The target is an aryl-sulfate sulfotransferase from Micavibrio sp., possibly a single domain of it.

Target sequence: MIKRSVNIQGHATSITLEEEFWHILKAISKKTKRPIRQIVAELDEKKAPEDNLSSAIRVFVLKSVQDGSLD

Starting nanobody binder, numbered sequentially: QVQLVESGGGSVQAGGSLRLSCAASGTISRIYIFGWFRQAPGKEREGVAALGTINRRTYYADSVKGRFTVSLDNAKNTVYLQMNSLKPEDTALYYCAASLGYSLREAMRGEVDYWGQGTQVTVSA

Here is the predicted structure of the unmutated complex.
């Protein structure tokens, strides 16, 4: 579990993810030419209000890998 | 509440090109995936192409790979389907779709939350 601070709409938000998820998130950031903070902010906005942000990120990463997004 | 409005359909000869547009409005900030589907008379609706709004990944049906391209203009909230090298078998009613889910594969199988009204594409021999 690696905790990192991410700036979302001017607020520092602490996010804790397993190393494997940080790795894939970085790969998506590189491929899409968008910083991780932007990807996380978009996921935070799109997730259901009751959902945990770290959980939303993990599901997003899982589905992205399953769809071949990083091939 | 998301509204999807397709345009750009029409008639074209085989080998020609068309570009479909889908203007999205409403609470579109929650959309993870846009997709294009088509339905020919007497056939089941099938997924044609899908695009992830965050991971920017695309998925295409085998029948259209290399000929069709899906893209997104974030500034206009408009998704496009560029259709090149059109064949008579591409004739169908084309639908724009949007999903709150994260999976392109699930979306391509019809796991979507919003549908447009459809725009007709007719390709003559």
């Amino acid at each position: 579990m690696i905790k990192r601070s991410v700036n979302i709409q001017g607020h520092a938000t602490s996010i804790t993810l397993e190393e494997e998820f940080w790795h894939i998130l970085k790969a998506i950031s590189k491929k899409t030419k968008r910083p991780i903070r932007q990807i996380v902010a978009e996921l935070d906005e799109k997730k259901a209000p009751e959902d945990n942000l770290s959980s939303a990120i993990r599901v997003f990463v899982l589905k992205s890998v399953q769809d071949g997004s990083l091939d | 509440q998301v509204q999807l409005v397709e345009s750009g359909g029409g008639s074209v000869q085989a080998g020609g090109s068309l570009r479909l547009s889908c203007a999205a409005s409403g609470t579109i900030s929650r959309i993870y995936i846009f997709g294009w589907f088509r339905q020919a008379p007497g056939k089941e609706r099938e997924g044609v192409a899908a695009l992830g709004t965050i991971n920017r990944r695309t998925y295409y049906a085998d029948s259209v790979k290399g000929r069709f391209t899906v893209s997104l203009d974030n500034a206009k909230n408009t998704v496009y389907l560029q259709m090149n090298s059109l064949k008579p078998e591409d004739t169908a009613l084309y639908y724009c779709a949007a999903s709150l889910g994260y999976s392109l594969r699930e979306a391509m199988r019809g796991e979507v939350d919003y549908w447009g009204q459809g725009t007709q594409v007719t390709v003559s021999a």

Every structure and outcome here is a computed view of the interface, with no laboratory measurement behind it.

## Step 1: Positions 32, 56 and 106

The binder replacements Tyr32→Arg in CDR1, Arg56→Lys in CDR2 and Glu106→Phe in CDR3 make predicted binding weaker. Neither this variant nor the starting design settles into a reliable pose, so contacts cannot explain the loss.

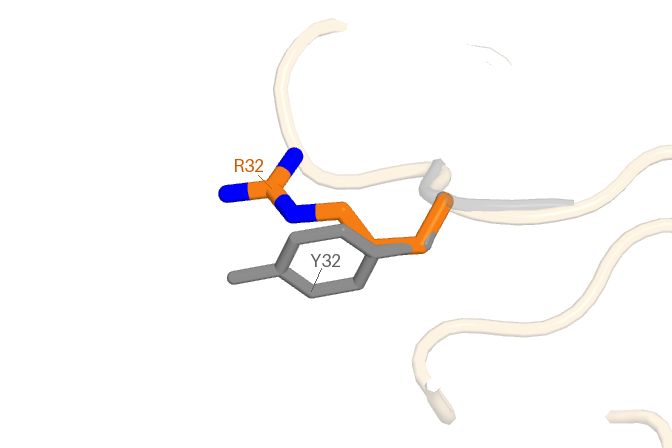
Tyr32→Arg, with the old binder laid onto the new pose and no target residue near enough to draw; close-ups show old side chains in gray, new ones in orange and target residues in blue. The close-ups each come from a single predicted structure, whose polar contacts are dashed; the text follows the consensus of the predictions, so the two can differ.

## Step 2: Positions 30 and 104

Arg30→Ile with Leu104→Met is expected to reduce affinity. CDR1 loses a positive charge and CDR3 gains a more flexible side chain, but the binder's placement remains uncertain.

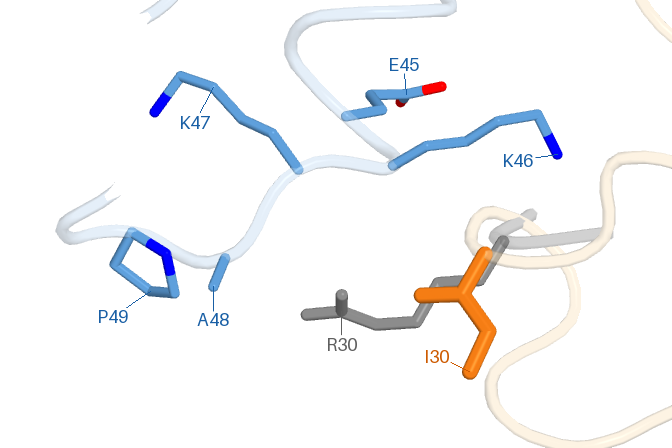
Arg30→Ile with target residues Glu45 through Pro49.

## Step 3: Positions 31 and 104

Ile31→Asp and Leu104→Val are predicted to be deleterious together. Again there is no dependable interface to interpret, and the starting sequence remains the best design so far.

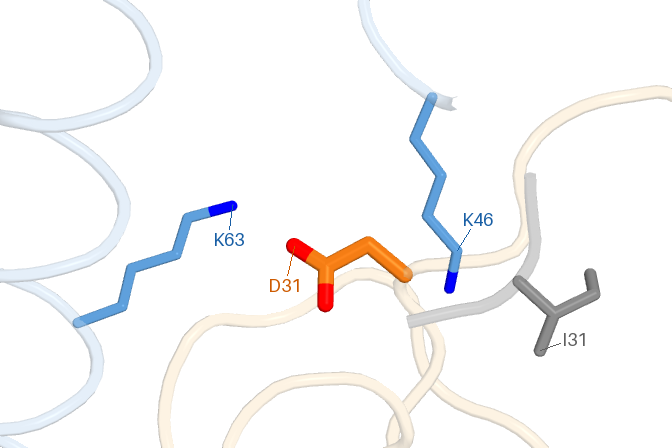
Ile31→Asp with the target's Lys46 and Lys63.

## Step 4: Positions 55 and 57

With Asn55→Thr and Arg57→Phe in CDR2, predicted binding is stronger. A well-defined pose appears, in which Thr55 rests against the target's Thr32 and Phe60, and Phe57 against its Lys31, Thr32 and Ser69. Less polar side chains plausibly suit this helical surface, and removing arginine may spare a repulsion from target Lys31. Both replacements carry forward, their separate contributions unknown.

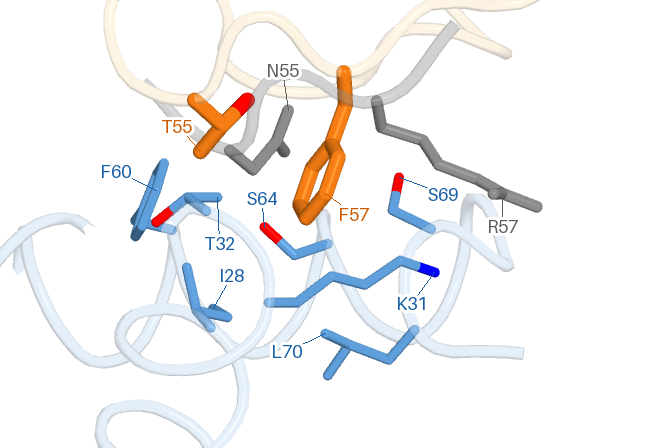
Arg57→Phe and Asn55→Thr with the target's Ile28, Lys31, Thr32, Phe60 and Ser69.

## Step 5: Positions 31 and 104

After Ile31→Tyr and Leu104→Glu, the modelled interaction gets much weaker. In the best design so far, the backbones of Ile31 and Leu104 hydrogen-bond to target Lys46 and Asp67, respectively, and Leu104 also lies against Asp67. The variant has no reliable pose. Glutamate may repel that aspartate, though the bulky tyrosine could also be responsible.

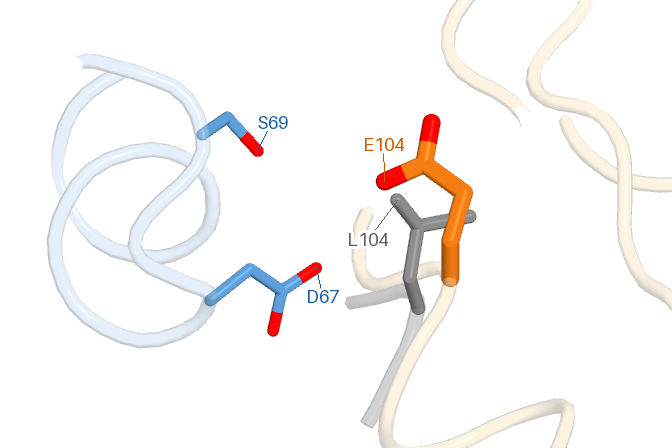
Leu104→Glu with the target's Asp67 and Ser69.

## Step 6: Positions 28 and 55

Ile28→Thr with Thr55→Ser is predicted to be neutral. Binder position 28 goes from no steady contact to grazing target Lys46. Serine, a methyl group smaller than threonine, keeps target Phe60 but loses Thr32. Binder Ile54 and Phe57 gain packing while Leu104 loses some, so the shifts may cancel. Neither replacement is kept.

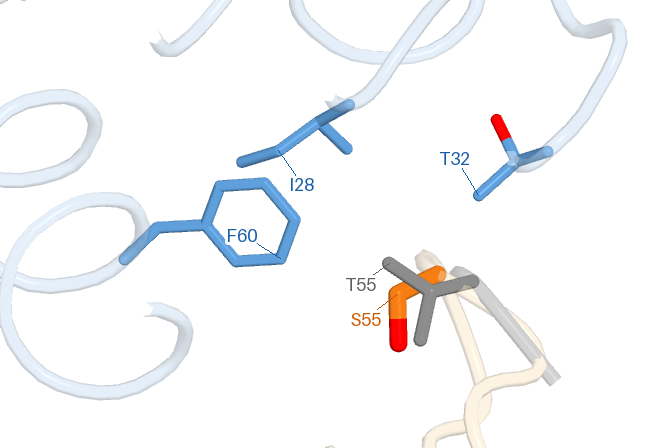
Thr55→Ser with the target's Ile28, Thr32 and Phe60.

## Step 7: Positions 29 and 32

Ser29→Arg and Tyr32→Trp are expected to hurt considerably. Ser29 makes a backbone hydrogen bond to target Lys46, while Tyr32 lies against Leu43 and Lys46 and hydrogen-bonds to the backbone of Lys47. With the replacements the pose becomes uncertain. Arginine may be unwelcome beside these lysines, and tryptophan cannot reproduce tyrosine's hydroxyl.

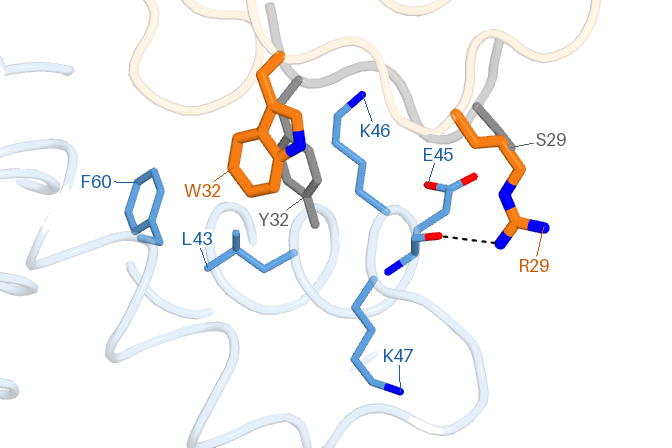
Tyr32→Trp and Ser29→Arg with the target's Leu43, Glu45, Lys46 and Lys47.

## Step 8: Positions 57 and 103

Predicted binding is weaker with Phe57→Tyr and Ser103→Gly. The pose loses its definition. Tyrosine adds a hydroxyl to the ring that meets target Lys31, Thr32 and Ser69. Glycine removes a serine that touches target Lys63 and hydrogen-bonds to Asp67, and may also loosen CDR3.

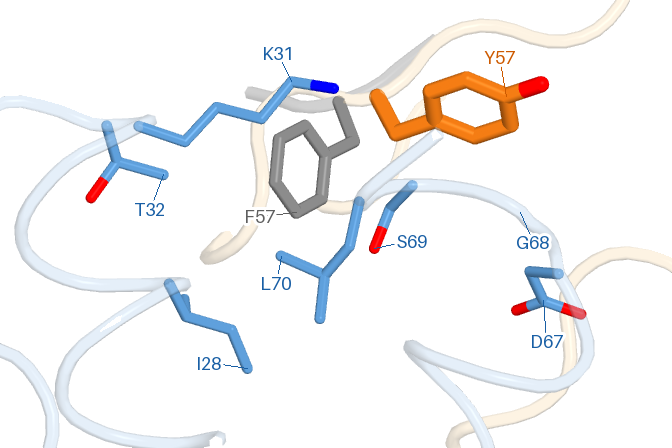
Phe57→Tyr with the target's Ile28, Lys31, Thr32 and Ser69.

## Step 9: Positions 53 and 55

Thr53→Tyr with Thr55→Ile is predicted to be strongly deleterious. Thr53 only brushes target Glu42 and Lys46, whereas Thr55 sits against Thr32 and Phe60. Both replacements add bulk and no clear pose survives, suggesting that this part of CDR2 has little spare room.

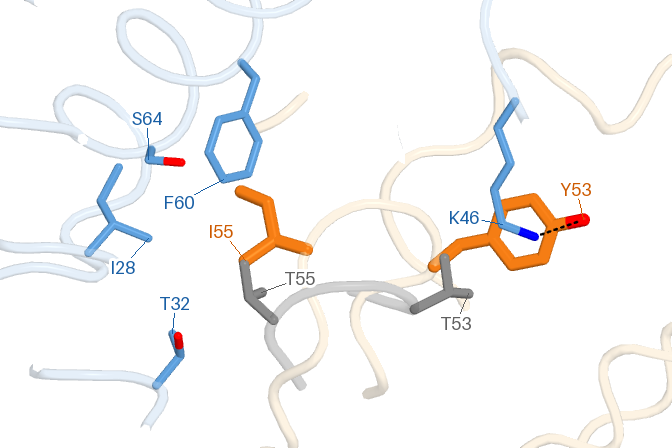
Thr55→Ile and Thr53→Tyr with the target's Thr32, Lys46 and Phe60.

## Step 10: Positions 54 and 55

Ile54→Leu and Thr55→Asn are expected to reduce affinity sharply. Ile54 nestles among target Ile39, Glu42, Leu43 and Lys46, with a backbone hydrogen bond to Arg34. Leucine is equally hydrophobic but branches differently, and asparagine restores the more polar starting residue. Either could explain why the variant cannot be placed reliably.

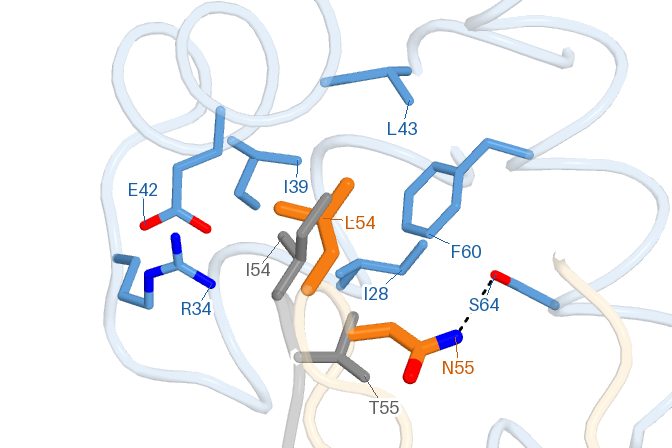
Ile54→Leu and Thr55→Asn with the target's Arg34, Ile39, Glu42, Leu43 and Phe60.

## Step 11: Positions 53 and 104

The modelled interaction gets weaker with Thr53→Ile and Leu104→Arg. Position 53 stays marginal, now skimming target Arg34 and Lys46. Arg104 preserves leucine's contacts with target Asp67 and adds a salt bridge to it, plus a hydrogen bond to Ser69. These attractive-looking contacts do not explain the result.

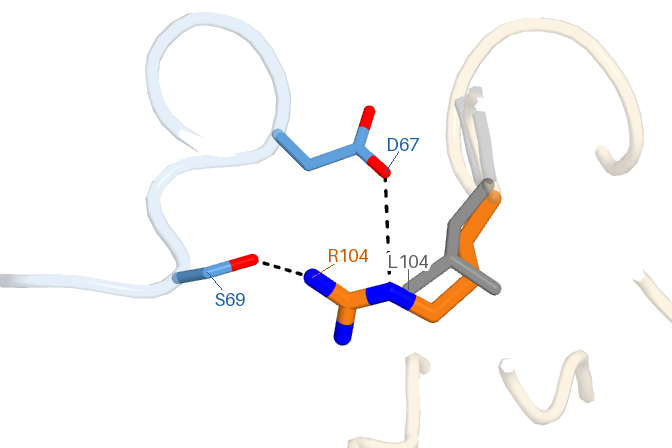
Leu104→Arg with the target's Asp67 and Ser69.

## Step 12: Positions 57, 102 and 104

Phe57→Glu, Tyr102→Met and Leu104→Asn leave predicted binding essentially unchanged. Glu57 loses target Lys31 but still touches Thr32 and hydrogen-bonds to Ser69. Met102 covers the same target residues as tyrosine, Val59, Phe60 and Lys63, suggesting that nonpolar bulk matters more there than a ring. Asn104 retains only the backbone hydrogen bond to Asp67. None of these carries forward.

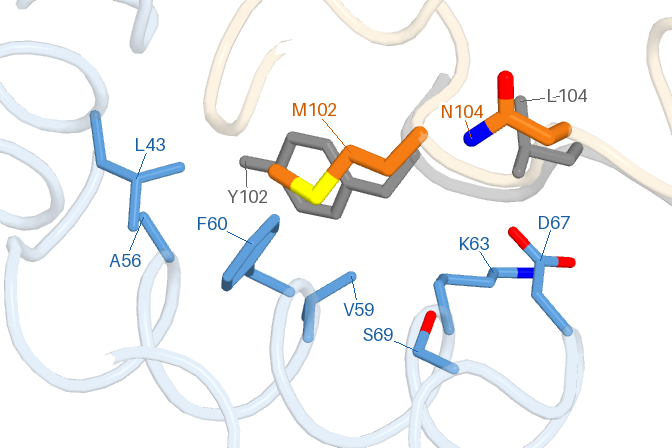
Tyr102→Met and Leu104→Asn with the target's Val59, Phe60, Lys63 and Asp67.

## Step 13: Positions 54 and 103

With Ile54→Leu and Ser103→Asp, predicted binding is far weaker. As in step 10, leucine at 54 accompanies an unresolved pose, hinting that the patch around target Ile39 and Leu43 prefers isoleucine's shape. However, aspartate also puts a negative charge where serine hydrogen-bonds to target Asp67.

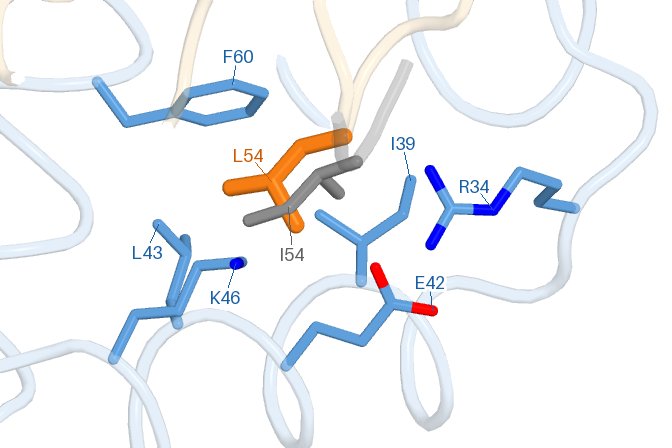
Ile54→Leu with the target's Arg34, Ile39, Glu42, Leu43, Lys46 and Phe60.

## Step 14: Positions 32 and 103

Tyr32→Asp with Ser103→Asn is expected to hurt badly. The binder no longer has a clear placement. Aspartate may be too short to reach along target Lys46 as tyrosine does, and asparagine may fit poorly in serine's place by Lys63 and Asp67.

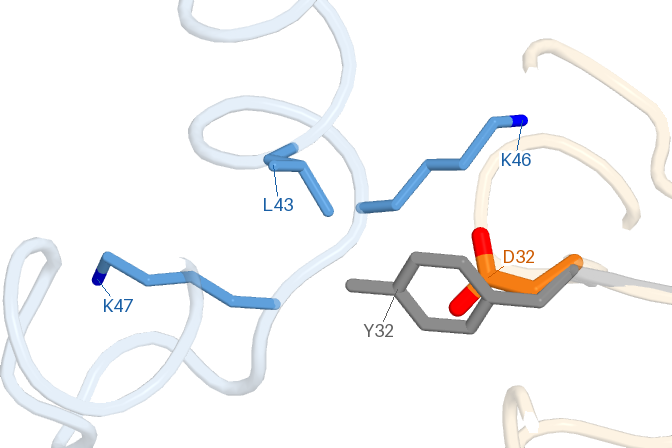
Tyr32→Asp, with the variant laid onto the earlier pose, beside the target's Leu43, Lys46 and Lys47.

## Step 15: Positions 33 and 56

Ile33→Val and Arg56→Gly are expected to enhance affinity greatly. Position 33 has no steady target contact before or after. Arg56 sits close to the like-charged target Arg34, which glycine only grazes. Relief of that repulsion is a plausible cause, although valine could contribute indirectly. Phe57 gains target Ile28, while Tyr32 loses Leu43 and Thr55 loses Thr32. This becomes the best design so far.

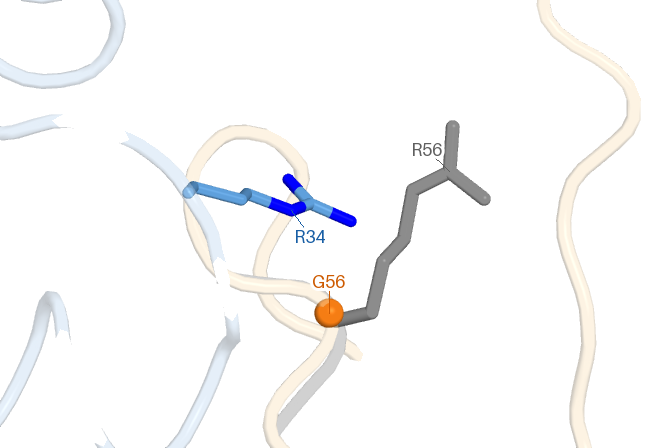
Arg56→Gly with the target's Arg34.

## Step 16: Positions 32 and 109

Tyr32→Lys with Arg109→Ala makes the modelled interaction much weaker. The pose is no longer dependable. Arg109 has no steady target contact to lose, but Tyr32 packs against target Lys46 and bonds to the Lys47 backbone. An unbalanced positive charge there may be costly.

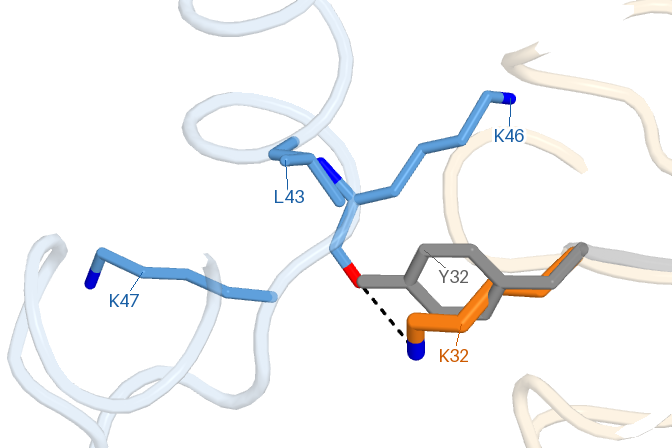
Tyr32→Lys with the target's Leu43, Lys46 and Lys47.

## Step 17: Positions 56 and 103

Gly56→Tyr and Ser103→Tyr are predicted to be highly deleterious. Large rings replace small residues beside target Arg34 and by Lys63 and Asp67, and no convincing pose emerges. Crowding at either site is possible.

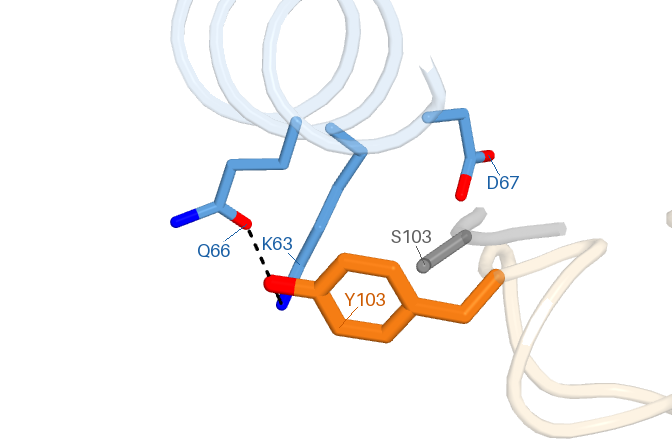
Ser103→Tyr with the target's Lys63, Gln66 and Asp67.

## Step 18: Positions 109 and 111

Arg109→Ala with Glu111→Gly is expected neither to help nor to hurt. These CDR3 positions have no steady target contact in either form, and the pair is not kept. The apparent tolerance of Ala109 points toward Lys32 as the difficulty in step 16.

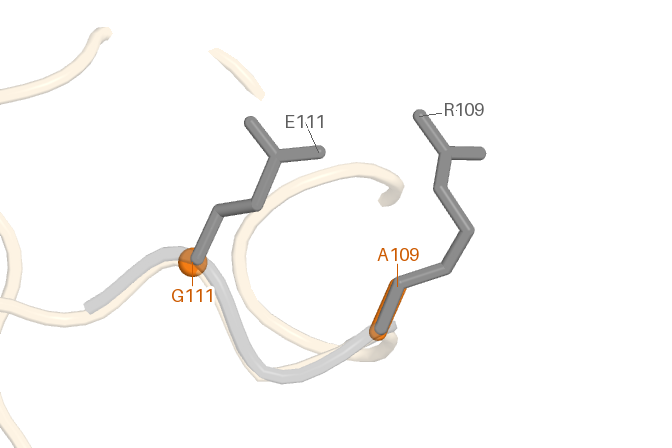
Arg109→Ala and Glu111→Gly, with no target residue near enough to draw.

## Step 19: Positions 32, 99 and 109

With Tyr32→Lys, Ser99→Asp and Arg109→Ala, predicted binding is stronger. Lys32 lies along target Lys46 and hydrogen-bonds to its backbone, in place of tyrosine's bond to Lys47. Binder Arg30 and Thr53 now pack against Lys46, and Ile54 against Phe60, while backbone hydrogen bonds from Ser29, Ile31 and Ile54 disappear.

Only Asp99 separates this variant from step 16, so it accounts for the reversal, despite having no steady target contact. It may balance Lys32's charge or support the loops from within the binder. All three replacements are kept.

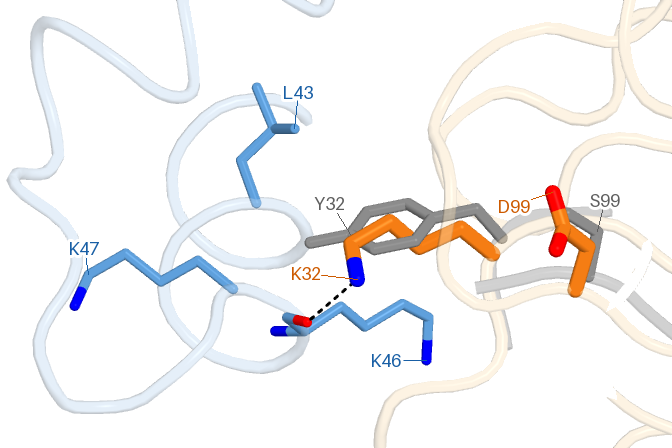
Tyr32→Lys and Ser99→Asp with the target's Leu43, Lys46 and Lys47.

## The resulting design

The best design overall comes from step 19. It carries Lys32, Val33, Thr55, Gly56, Phe57, Asp99 and Ala109, with a confidently modelled interface and far stronger predicted binding than the start.

Final sequence: QVQLVESGGGSVQAGGSLRLSCAASGTISRIKVFGWFRQAPGKEREGVAALGTITGFTYYADSVKGRFTVSLDNAKNTVYLQMNSLKPEDTALYYCAADLGYSLREAMAGEVDYWGQGTQVTVSA

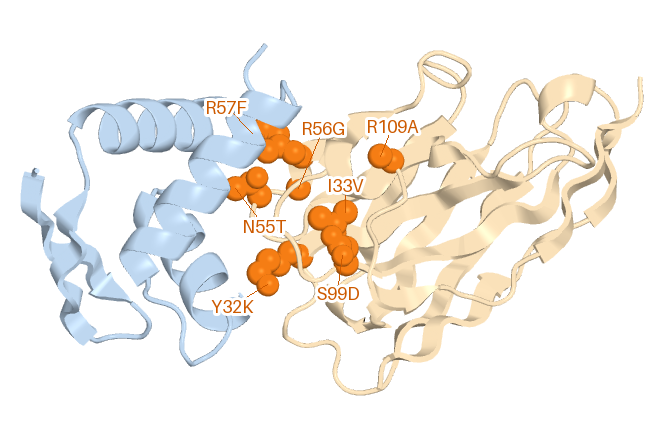
The final complex, with the target pale blue, the binder pale orange and side chains that differ from the start as orange spheres.

## What the predictions favor

In CDR2, the predictions favor compact, largely nonpolar packing: Ile54 against target Glu42, Leu43, Lys46 and Phe60, and a small threonine or serine at 55. Phe57 covers target Ile28, Lys31, Thr32 and Ser69, although glutamate is tolerated in one combination. Position 56, beside target Arg34, fares best as glycine.

In CDR3, binder position 102 suits a large hydrophobic residue over target Val59, Phe60 and Lys63. Ser103 and the backbones of 104 and 105 hydrogen-bond to target Asp67, and Glu106 forms a salt bridge with Lys63. In CDR1, Arg30 and position 32 lie against target Lys46, with either tyrosine at 32 or lysine accompanied by Asp99.

The predictions discourage positive charge at 56, acids at 103 or 104, added bulk at 53 and 55, leucine at 54, and any of the tested substitutes for Ser103. These cautions are inferred from combined replacements, so each remains tentative on its own.